The starting design was a 63-residue minibinder that lay with two helices against the strands and loops of its target, a DUF1579 domain-containing protein from Herpetosiphon. All structures and effects on binding described here were computed predictions, not laboratory measurements.

Target sequence: MDAQTHSPDSLLTDLIGQWHGIARTWFDPATVVDESPIQGTFRQIGESRFVLYEYDGTFEGNPLHGAAIYGYNQWTQRFEGVWVDSFHMTTNIMVSTGIPGDSQLNVQGTYLVEGSLPWGWRTTIVVEHADRLTLTCYNRAPDGPETRAIEIQYHRV

Starting design: RRSVKNRPYIYVQYILDNDDLSGDIADGIKLLERLYEKYKAEEDPDEEFLELIQRAIEKLKSR

Folding the sequences together gives this model.
């Protein structure tokens, strides 16, 4: 029997709390271009089944801020998310969806960049231990490979 | 045809579009200089992007 019996609701509620960590950013697979402190909060939106993620960090010493809403759509049996970020996403508001029956928060969407077909972006969130969470973002050029773009290693405060 | 440089373009434009940058000037210049050397070494360099990088470097140096 699997030791982790995870419902979609429990996967979302496991995120709730305050988190501090380090964000690493790649522009290409070989090089970390920035490694900066970040702090984030996941909280339940009222008495709903949605989780609001908000965070503050830096890139090259410049403040950045973002927010995301995550939920589980019972009708499609998929995790869904919406994300904004003052640096990484410019002015895009990205809607992302997961795979039916997914047992992990793993959502993907697209975003626009001037002069290009839409790029792909995938976010995974894994609670490794009660006090450890890894959030990873992957970037995909149109018709190209997926590469890691952001990795946040969080510890619960 | 334009080389697809997605994330570096976003960073360079971010520097050029913001007048109240508070970041580490030395680290920012170092990153921009690495980007310049990388894209200058491409088989068919995008001179327009290289000029944008140079303008971003000058903007940081003027602070």
């Amino acid at each position: 029997m699997d030791a982790q019996t995870h419902s979609p609701d429990s996967l979302l509620t496991d995120l709730i709390g305050q988190w501090h960590g380090i964000a690493r950013t790649w522009f290409d697979p070989a090089t970390v271009v920035d490694e900066s402190p970040i702090q984030g909060t996941f909280r339940q939106i009222g008495e709903s089944r949605f989780v609001l993620y908000e965070y503050d960090g830096t890139f090259e010493g410049n403040p950045l801020h973002g927010a995301a809403i995550y939920g589980y759509n019972q009708w499609t049996q998929r995790f869904e998310g919406v994300w904004v970020d003052s640096f990484h996403m410019t002015t895009n508001i990205m809607v992302s969806t997961g795979i039916p029956g997914d047992s992990q928060l793993n959502v993907q969407g697209t975003y626009l960049v001037e002069g290009s077909l839409p790029w792909g972006w995938r976010t995974t969130i894994v609670v490794e231990h009660a006090d450890r969470l890894t959030l990873t973002c992957y970037n995909r050029a149109p018709d190209g490979p997926e590469t890691r773009a952001i990795e946040i290693q969080y510890h619960r405060v | 045809r334009r080389s697809v440089k997605n994330r570096p373009y976003i960073y360079v434009q971010y520097i050029l579009d913001n007048d109240d940058l508070s970041g580490d000037i030395a680290d920012g210049i170092k990153l921009l200089e690495r980007l310049y050397e990388k894209y200058k070494a491409e088989e068919d360099p995008d001179e327009e992007f290289l000029e944008l990088i140079q303008r971003a470097i000058e903007k940081l140096k003027s602070r």

On the binder's first helix, Arg7 reached target Trp121 and His88, Ile10 rested on target Thr90, and Tyr11 and Tyr14 met target Phe87. The following loop hydrogen-bonded through its backbone to target Glu60 and Asn62. On the second helix, Leu31 and Leu35 covered target Phe59 and Phe27, respectively, and Lys38 formed a salt bridge with target Asp28. This was the initial working design, against which candidates were compared.

Upon Asn6→Tyr + Pro8→Met, the complex was predicted to form far less readily. In the first helix, Asn6 had hydrogen-bonded to target Tyr111 and Asn139, and Pro8 had touched target Phe27. The candidate could not be placed reliably on the target, so crowding by the larger side chains was only a possible explanation.

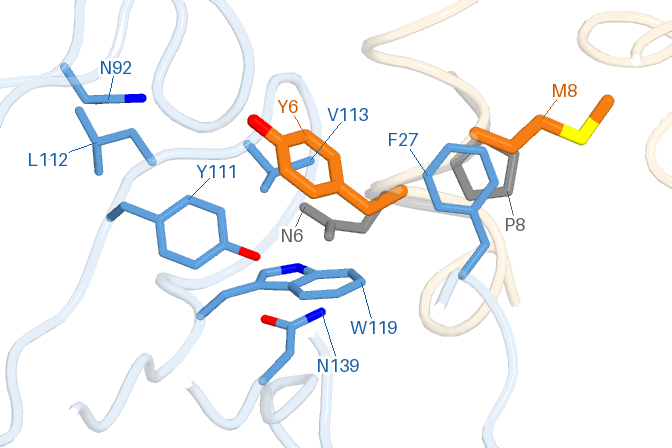
Asn6→Tyr + Pro8→Met, with old side chains in gray, new ones in orange, and target residues including Phe27, Tyr111 and Asn139 in blue. Dashes in these pictures mark polar contacts in a single prediction; the description keeps to bonds found in a majority of the models.

For Arg7→Leu + Ile10→Lys, the computed consequence was a large loss in complex formation. Arg7 had lain against target Phe27 and Trp121 while hydrogen-bonding to His88, a bond that a leucine side chain cannot make. Lysine brought a charge where Ile10 had met target Thr90. Either might have mattered, but no dependable arrangement emerged to show how.

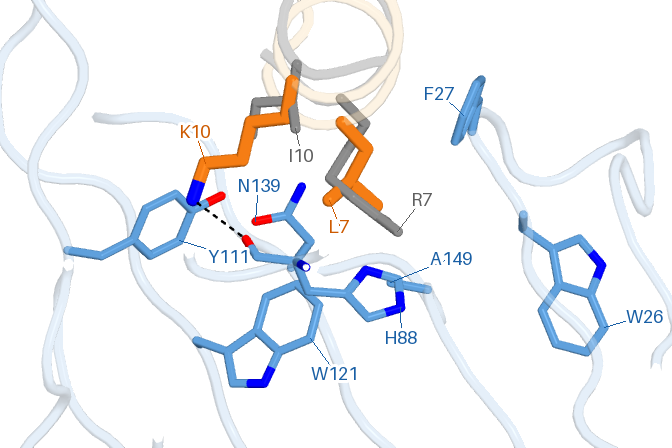
Arg7→Leu + Ile10→Lys near target Phe27, His88 and Trp121.

The Val4→Lys + Arg7→Asn candidate was expected to be much less able to bind. Val4, early in the first helix, had offered a nonpolar surface to target Trp119, and asparagine lacked the reach and charge of Arg7. The binding geometry was again too uncertain for new contacts to be assigned.

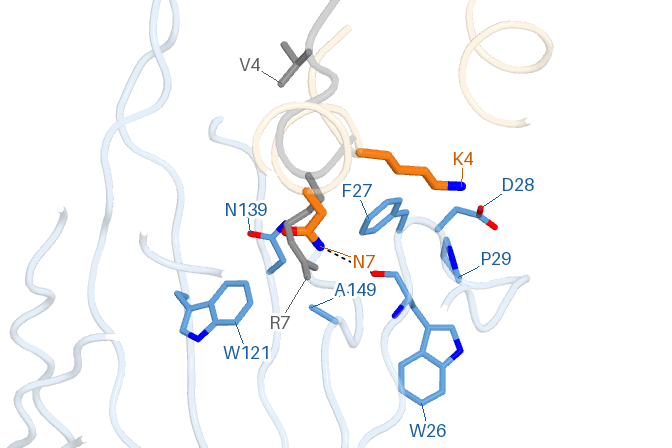
Val4→Lys + Arg7→Asn with target Phe27, Asp28, Trp121 and Asn139.

Tyr11→Phe + Arg34→Glu amounted to a severe downgrade in predicted binding. Tyr11 had nestled among target Phe27, Phe59, Glu60 and Phe87, whereas Arg34 in the second helix only grazed target residues 31 to 33. Without a trustworthy model of the complex, neither the missing hydroxyl nor the reversed charge could be singled out.

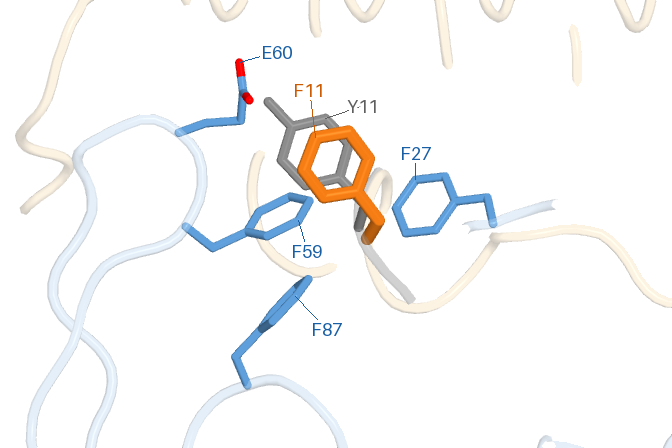
Tyr11→Phe, overlaid on the earlier design's pose, with target Phe27, Phe59, Glu60 and Phe87.

Tyr11→His + Lys38→Asn was classed by the prediction as affinity-reducing. The binder sat differently, with His11 against target His88 instead of the phenylalanine cluster, and Asn38 had no lasting partner to replace target Asp28. The smaller, more polar histidine ring may have suited that hydrophobic cluster less well.

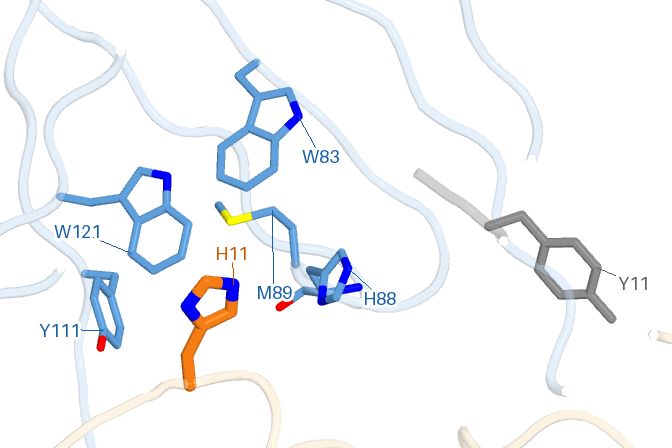
Tyr11→His, with the old binder overlaid on the new pose, near target Trp83, His88 and Met89.

When Pro8→Ala + Asp27→Arg was introduced, the model showed tighter binding. In the second helix, Asp27 had brushed target Glu60, a like charge, whereas Arg27 formed salt bridges with target Asp34 and Glu60. Ala8 kept the contact with target Phe27 and, having the backbone NH that proline lacks, may have steadied the helix. Although binder Ser22 lost its bond to target Asn62 and binder Asn6 its packing against target Tyr111, this candidate became the working design.

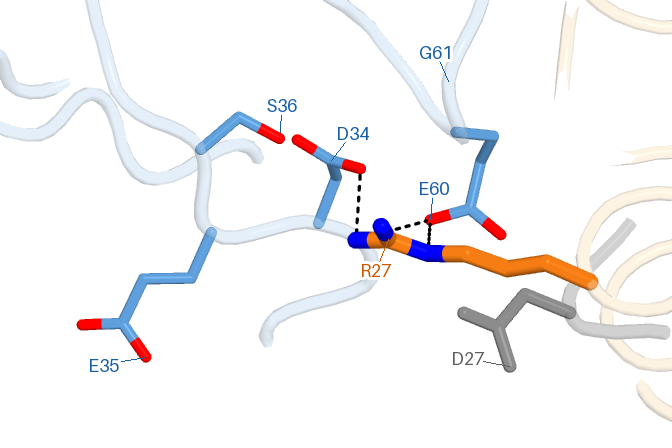
Asp27→Arg beside target Asp34 and Glu60.

With Ala8→Met + Ile10→Arg, the modelled complex formed much less readily. Met8 still touched target Phe27, but Arg10 exchanged packing against target Thr90 for a hydrogen bond to the backbone of target Leu112. Binder Arg7 also lost its bonds to target Tyr111 and the His88 backbone, suggesting that the longer side chains disturbed their neighbour.

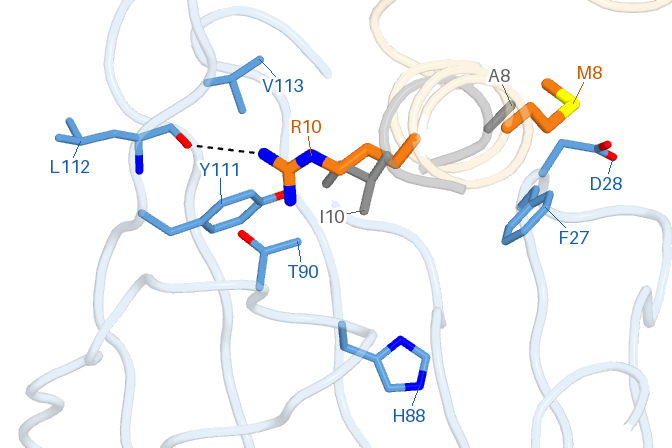
Ala8→Met + Ile10→Arg with target Phe27, Thr90 and Leu112.

The predicted consequence of Arg1→Gly + Gly28→Asn was a gain in complex formation. Gly28 in the second helix had scarcely reached target Glu60, but the amide of Asn28 hydrogen-bonded to that residue's backbone and to target Asn62. Binder position 1 had no persistent contact before or after, making Asn28 the likelier, though unproven, contributor. Both substitutions were carried forward.

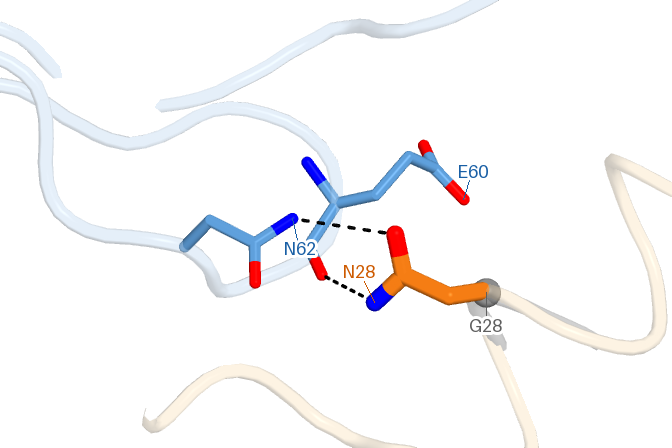
Gly28→Asn beside target Glu60 and Asn62.

Asn28→Arg + Lys38→Arg was predicted to leave the binder far less able to bind. Arg38 preserved the salt bridge with target Asp28, but Arg28 merely skimmed target Glu60 and Asn62, perhaps being too long to reproduce asparagine's bonds. Contacts also disappeared along the first helix, including that of Ile10 with target Thr90.

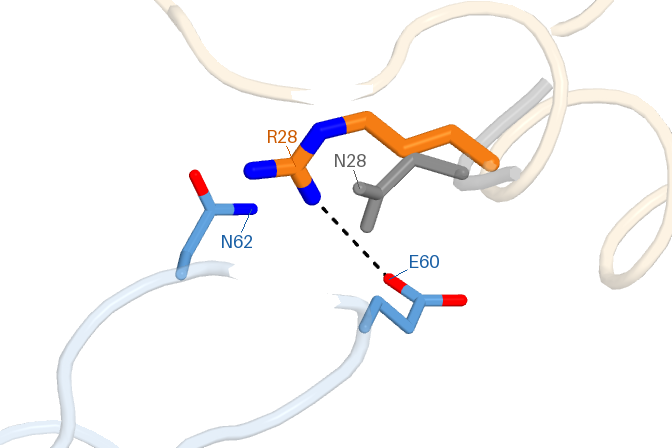
Asn28→Arg beside target Glu60 and Asn62.

Ala8→Gly + Ile10→Glu was a large downgrade to computed binding. Gly8 hardly met target Phe27, Glu10 gave up isoleucine's packing against target Thr90 and Val113, and binder Arg7 lost bonds to target Tyr111 and the His88 backbone. Glycine may have loosened the helix, while a carboxylate probably fitted poorly where a hydrocarbon had rested.

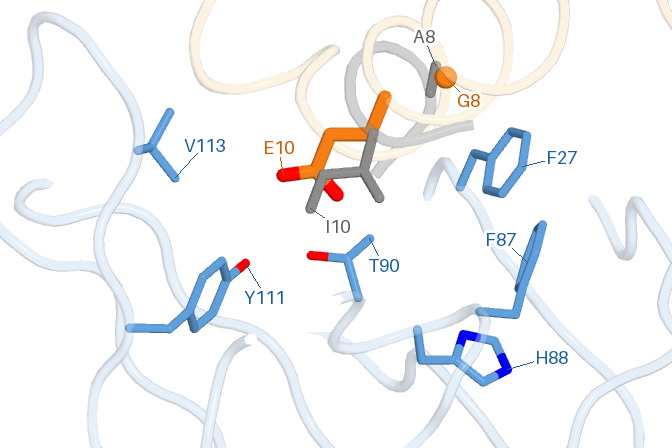
Ala8→Gly + Ile10→Glu with target Phe27, Thr90, Tyr111 and Val113.

The prediction marked Tyr14→Trp + Tyr39→Phe as affinity-enhancing. In the first helix, Trp14 retained tyrosine's contacts with target Asn62 and Phe87, extended to target Phe59 and Leu64, and hydrogen-bonded to the backbone of target Ser86. The broader indole, with its NH donor, appeared to fill this site more fully. Phe39 in the second helix lost a faint contact with target Asp28, while binder Arg2 newly engaged target Trp119 and Asp143. The pair joined the working design.

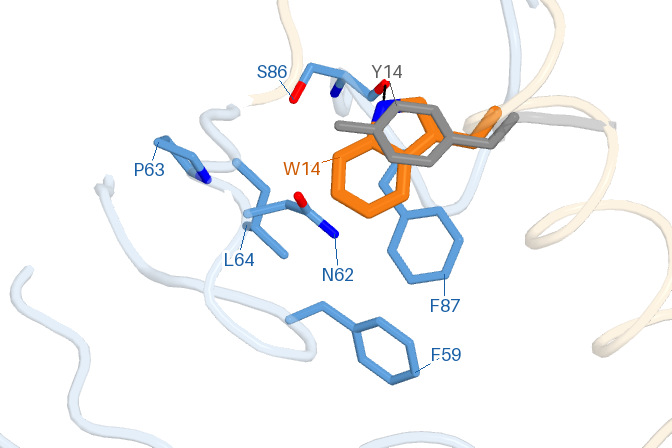
Tyr14→Trp among target Phe59, Asn62, Leu64, Ser86 and Phe87.

Introducing Val4→Ala + Lys38→Glu left predicted binding about steady. Ala4 touched target Phe27 and Asp28, as Val4 did in the working design. Glu38 lost the salt bridge to target Asp28, and binder Arg2 slipped off target Trp119, so these contacts seemed dispensable in this setting. The working design was left as it was.

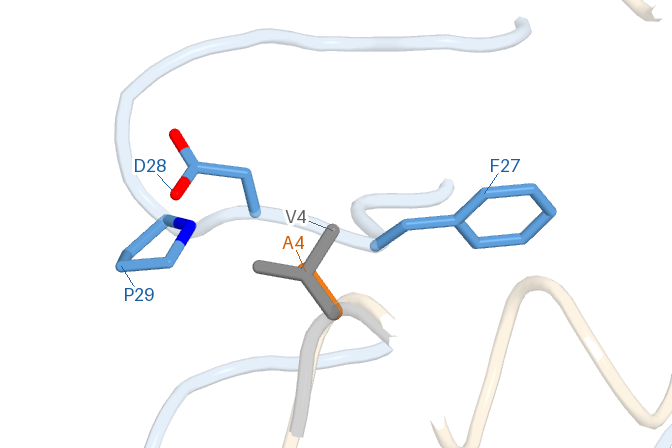
Val4→Ala near target Phe27, Asp28 and Pro29.

Upon Trp14→Tyr + Asn28→Ser, the complex was expected to form less readily. Of tryptophan's partners, Tyr14 kept only target Phe87, and the shorter Ser28 lacked asparagine's bonds to target Glu60 and Asn62. New hydrogen bonds elsewhere, including those from binder Ser3 to target Asn139 and Thr147, apparently did not compensate.

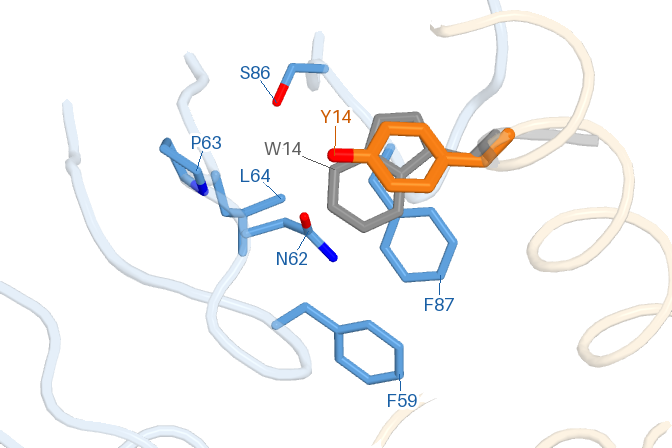
Trp14→Tyr among target Phe59, Asn62, Leu64 and Phe87.

Ser3→Thr + Ala8→Ile brought a loss in modelled complex formation. Position 3, near the start of the first helix, made only glancing contact with either side chain, and Ile8 still met target Phe27. However, binder Arg2 lost target Trp119 and Asp143, and Arg7 lost its bond to the target His88 backbone. The β-branched replacements, which helices accommodate less easily than alanine, may have shifted this segment.

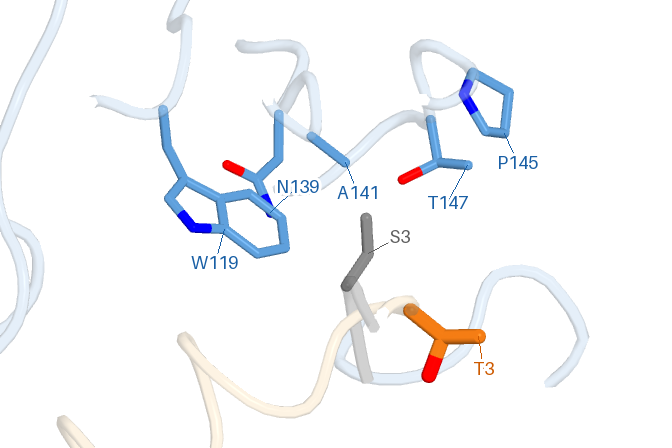
Ser3→Thr near target Trp119, Asn139 and Thr147.

The Ile10→Leu + Asn28→Ala candidate was computed to be far less able to bind. Leu10, although similarly hydrophobic, did not reproduce isoleucine's fit against target Phe87 and Thr90, hinting that shape mattered. The methyl group of Ala28 could not hydrogen-bond to target Glu60 or Asn62, and binder Arg7 again lost bonds to target Tyr111 and the His88 backbone.

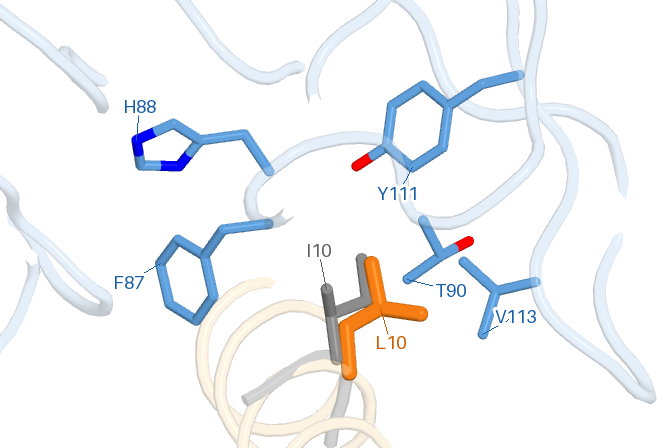
Ile10→Leu with target Phe87, Thr90 and Val113.

Arg2→Met + Arg27→Tyr represented a downgrade to predicted binding. Arg2, at the start of the first helix, had lain on target Trp119 and paired with Asp143, whereas Met2 found no stable partner. Tyr27 only brushed target Glu60, where arginine had bridged target Asp34 and Glu60. Both substitutions removed a positive charge facing acidic residues, a plausible reason for the decline.

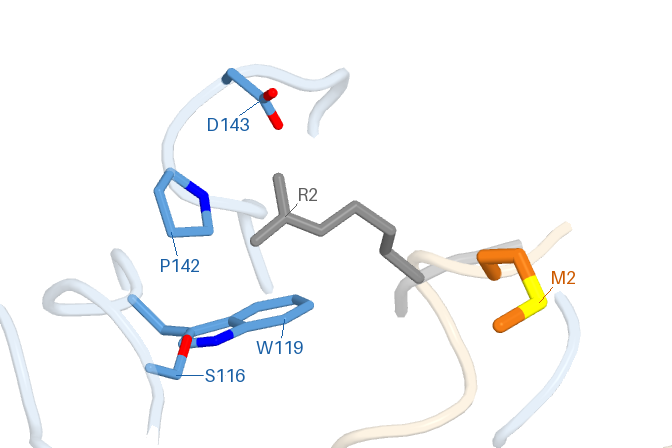
Arg2→Met near target Trp119 and Asp143.

Arg7→Asn + Asn28→Glu was modelled as strongly affinity-reducing. Asn7 touched target Phe27 and hydrogen-bonded to Asn139, but no longer reached target His88, Tyr111 or Trp121. Glu28 kept a bond to target Asn62 but lost the one to the Glu60 backbone, possibly because a carboxylate cannot donate a hydrogen bond. It also placed like charges close together.

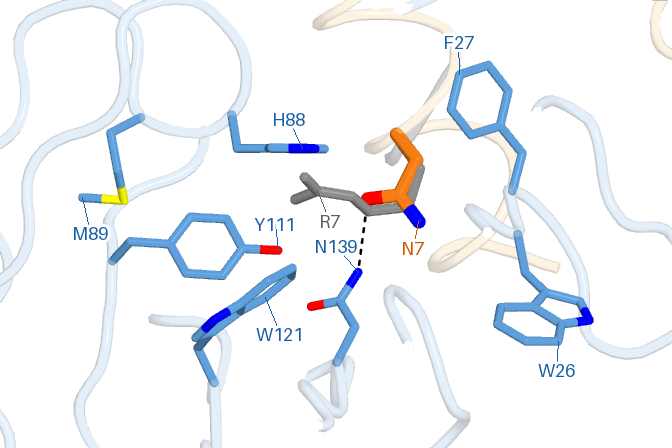
Arg7→Asn among target Phe27, His88, Tyr111, Trp121 and Asn139.

When Arg7→Phe + Ile10→Glu was introduced, the prediction was much looser binding. Phe7 lay against target Phe27, Trp121, Asn139 and Ala149, yet could not supply arginine's hydrogen bonds, and Glu10 lost the packing against target Phe87 and Thr90. Filling arginine's site with a ring thus seemed insufficient, at least alongside Glu10.

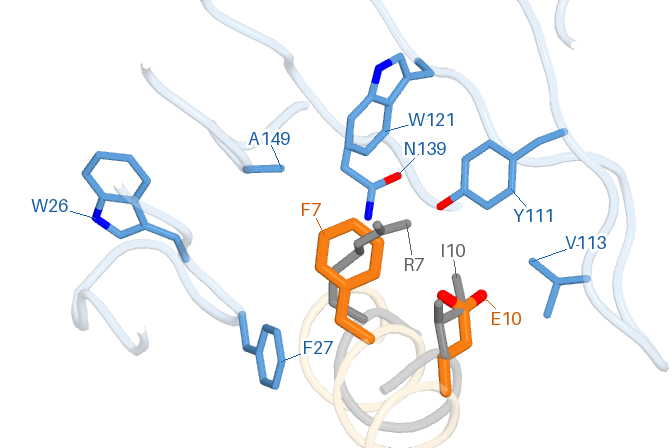
Arg7→Phe + Ile10→Glu with target Phe27, Tyr111, Trp121 and Ala149.

The best design overall carried Arg1→Gly + Pro8→Ala + Tyr14→Trp + Asp27→Arg + Gly28→Asn + Tyr39→Phe. Its interface was modelled with confidence, and its predicted binding was far better than that of the starting design.

Final design: GRSVKNRAYIYVQWILDNDDLSGDIARNIKLLERLYEKFKAEEDPDEEFLELIQRAIEKLKSR

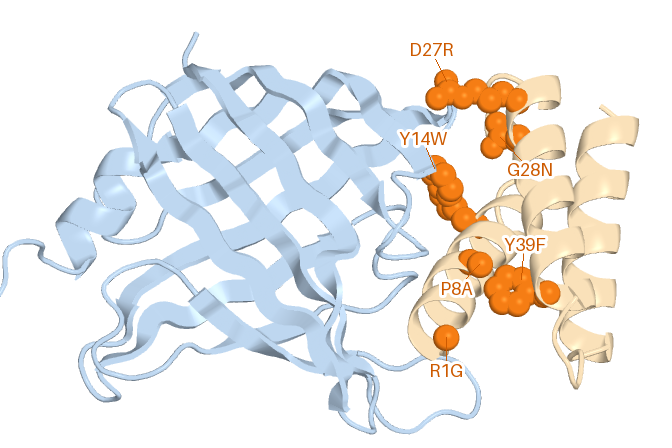
The whole final complex, with the target in pale blue, the binder in pale orange, and side chains that differ from the start as orange spheres.

Because substitutions always came in pairs, the preferences at single positions remained inferences. On the binder's first helix, the predictions favored Arg7, long enough to lie along target Phe27 and Trp121 while hydrogen-bonding to target His88 and Tyr111. Beside it they favored a small, helix-forming Ala8 against target Phe27 and a branched, nonpolar Ile10 against target Phe87 and Thr90. The large aromatic rings of Tyr11 and Trp14 suited the target's Phe59 and Phe87 patch.

Around this core, the predictions favored polar side chains matched in charge and length: Arg27 facing target Asp34 and Glu60, and the short amide of Asn28 bonding to target Asn62 and the Glu60 backbone. Arg2 near target Asp143 and Asn6 near target Tyr111 and Asn139 appeared worth keeping, while binder positions 4 and 38 tolerated alanine and glutamate together. The predictions disfavored candidates that replaced Arg7, Tyr11 or Asn28, put glycine or a bulky residue at position 8, or altered the charge or branching at position 10. Several of the poorest also broke the hydrogen bonds of an unchanged Arg7, so the favored designs were those that added contacts while leaving that network in place.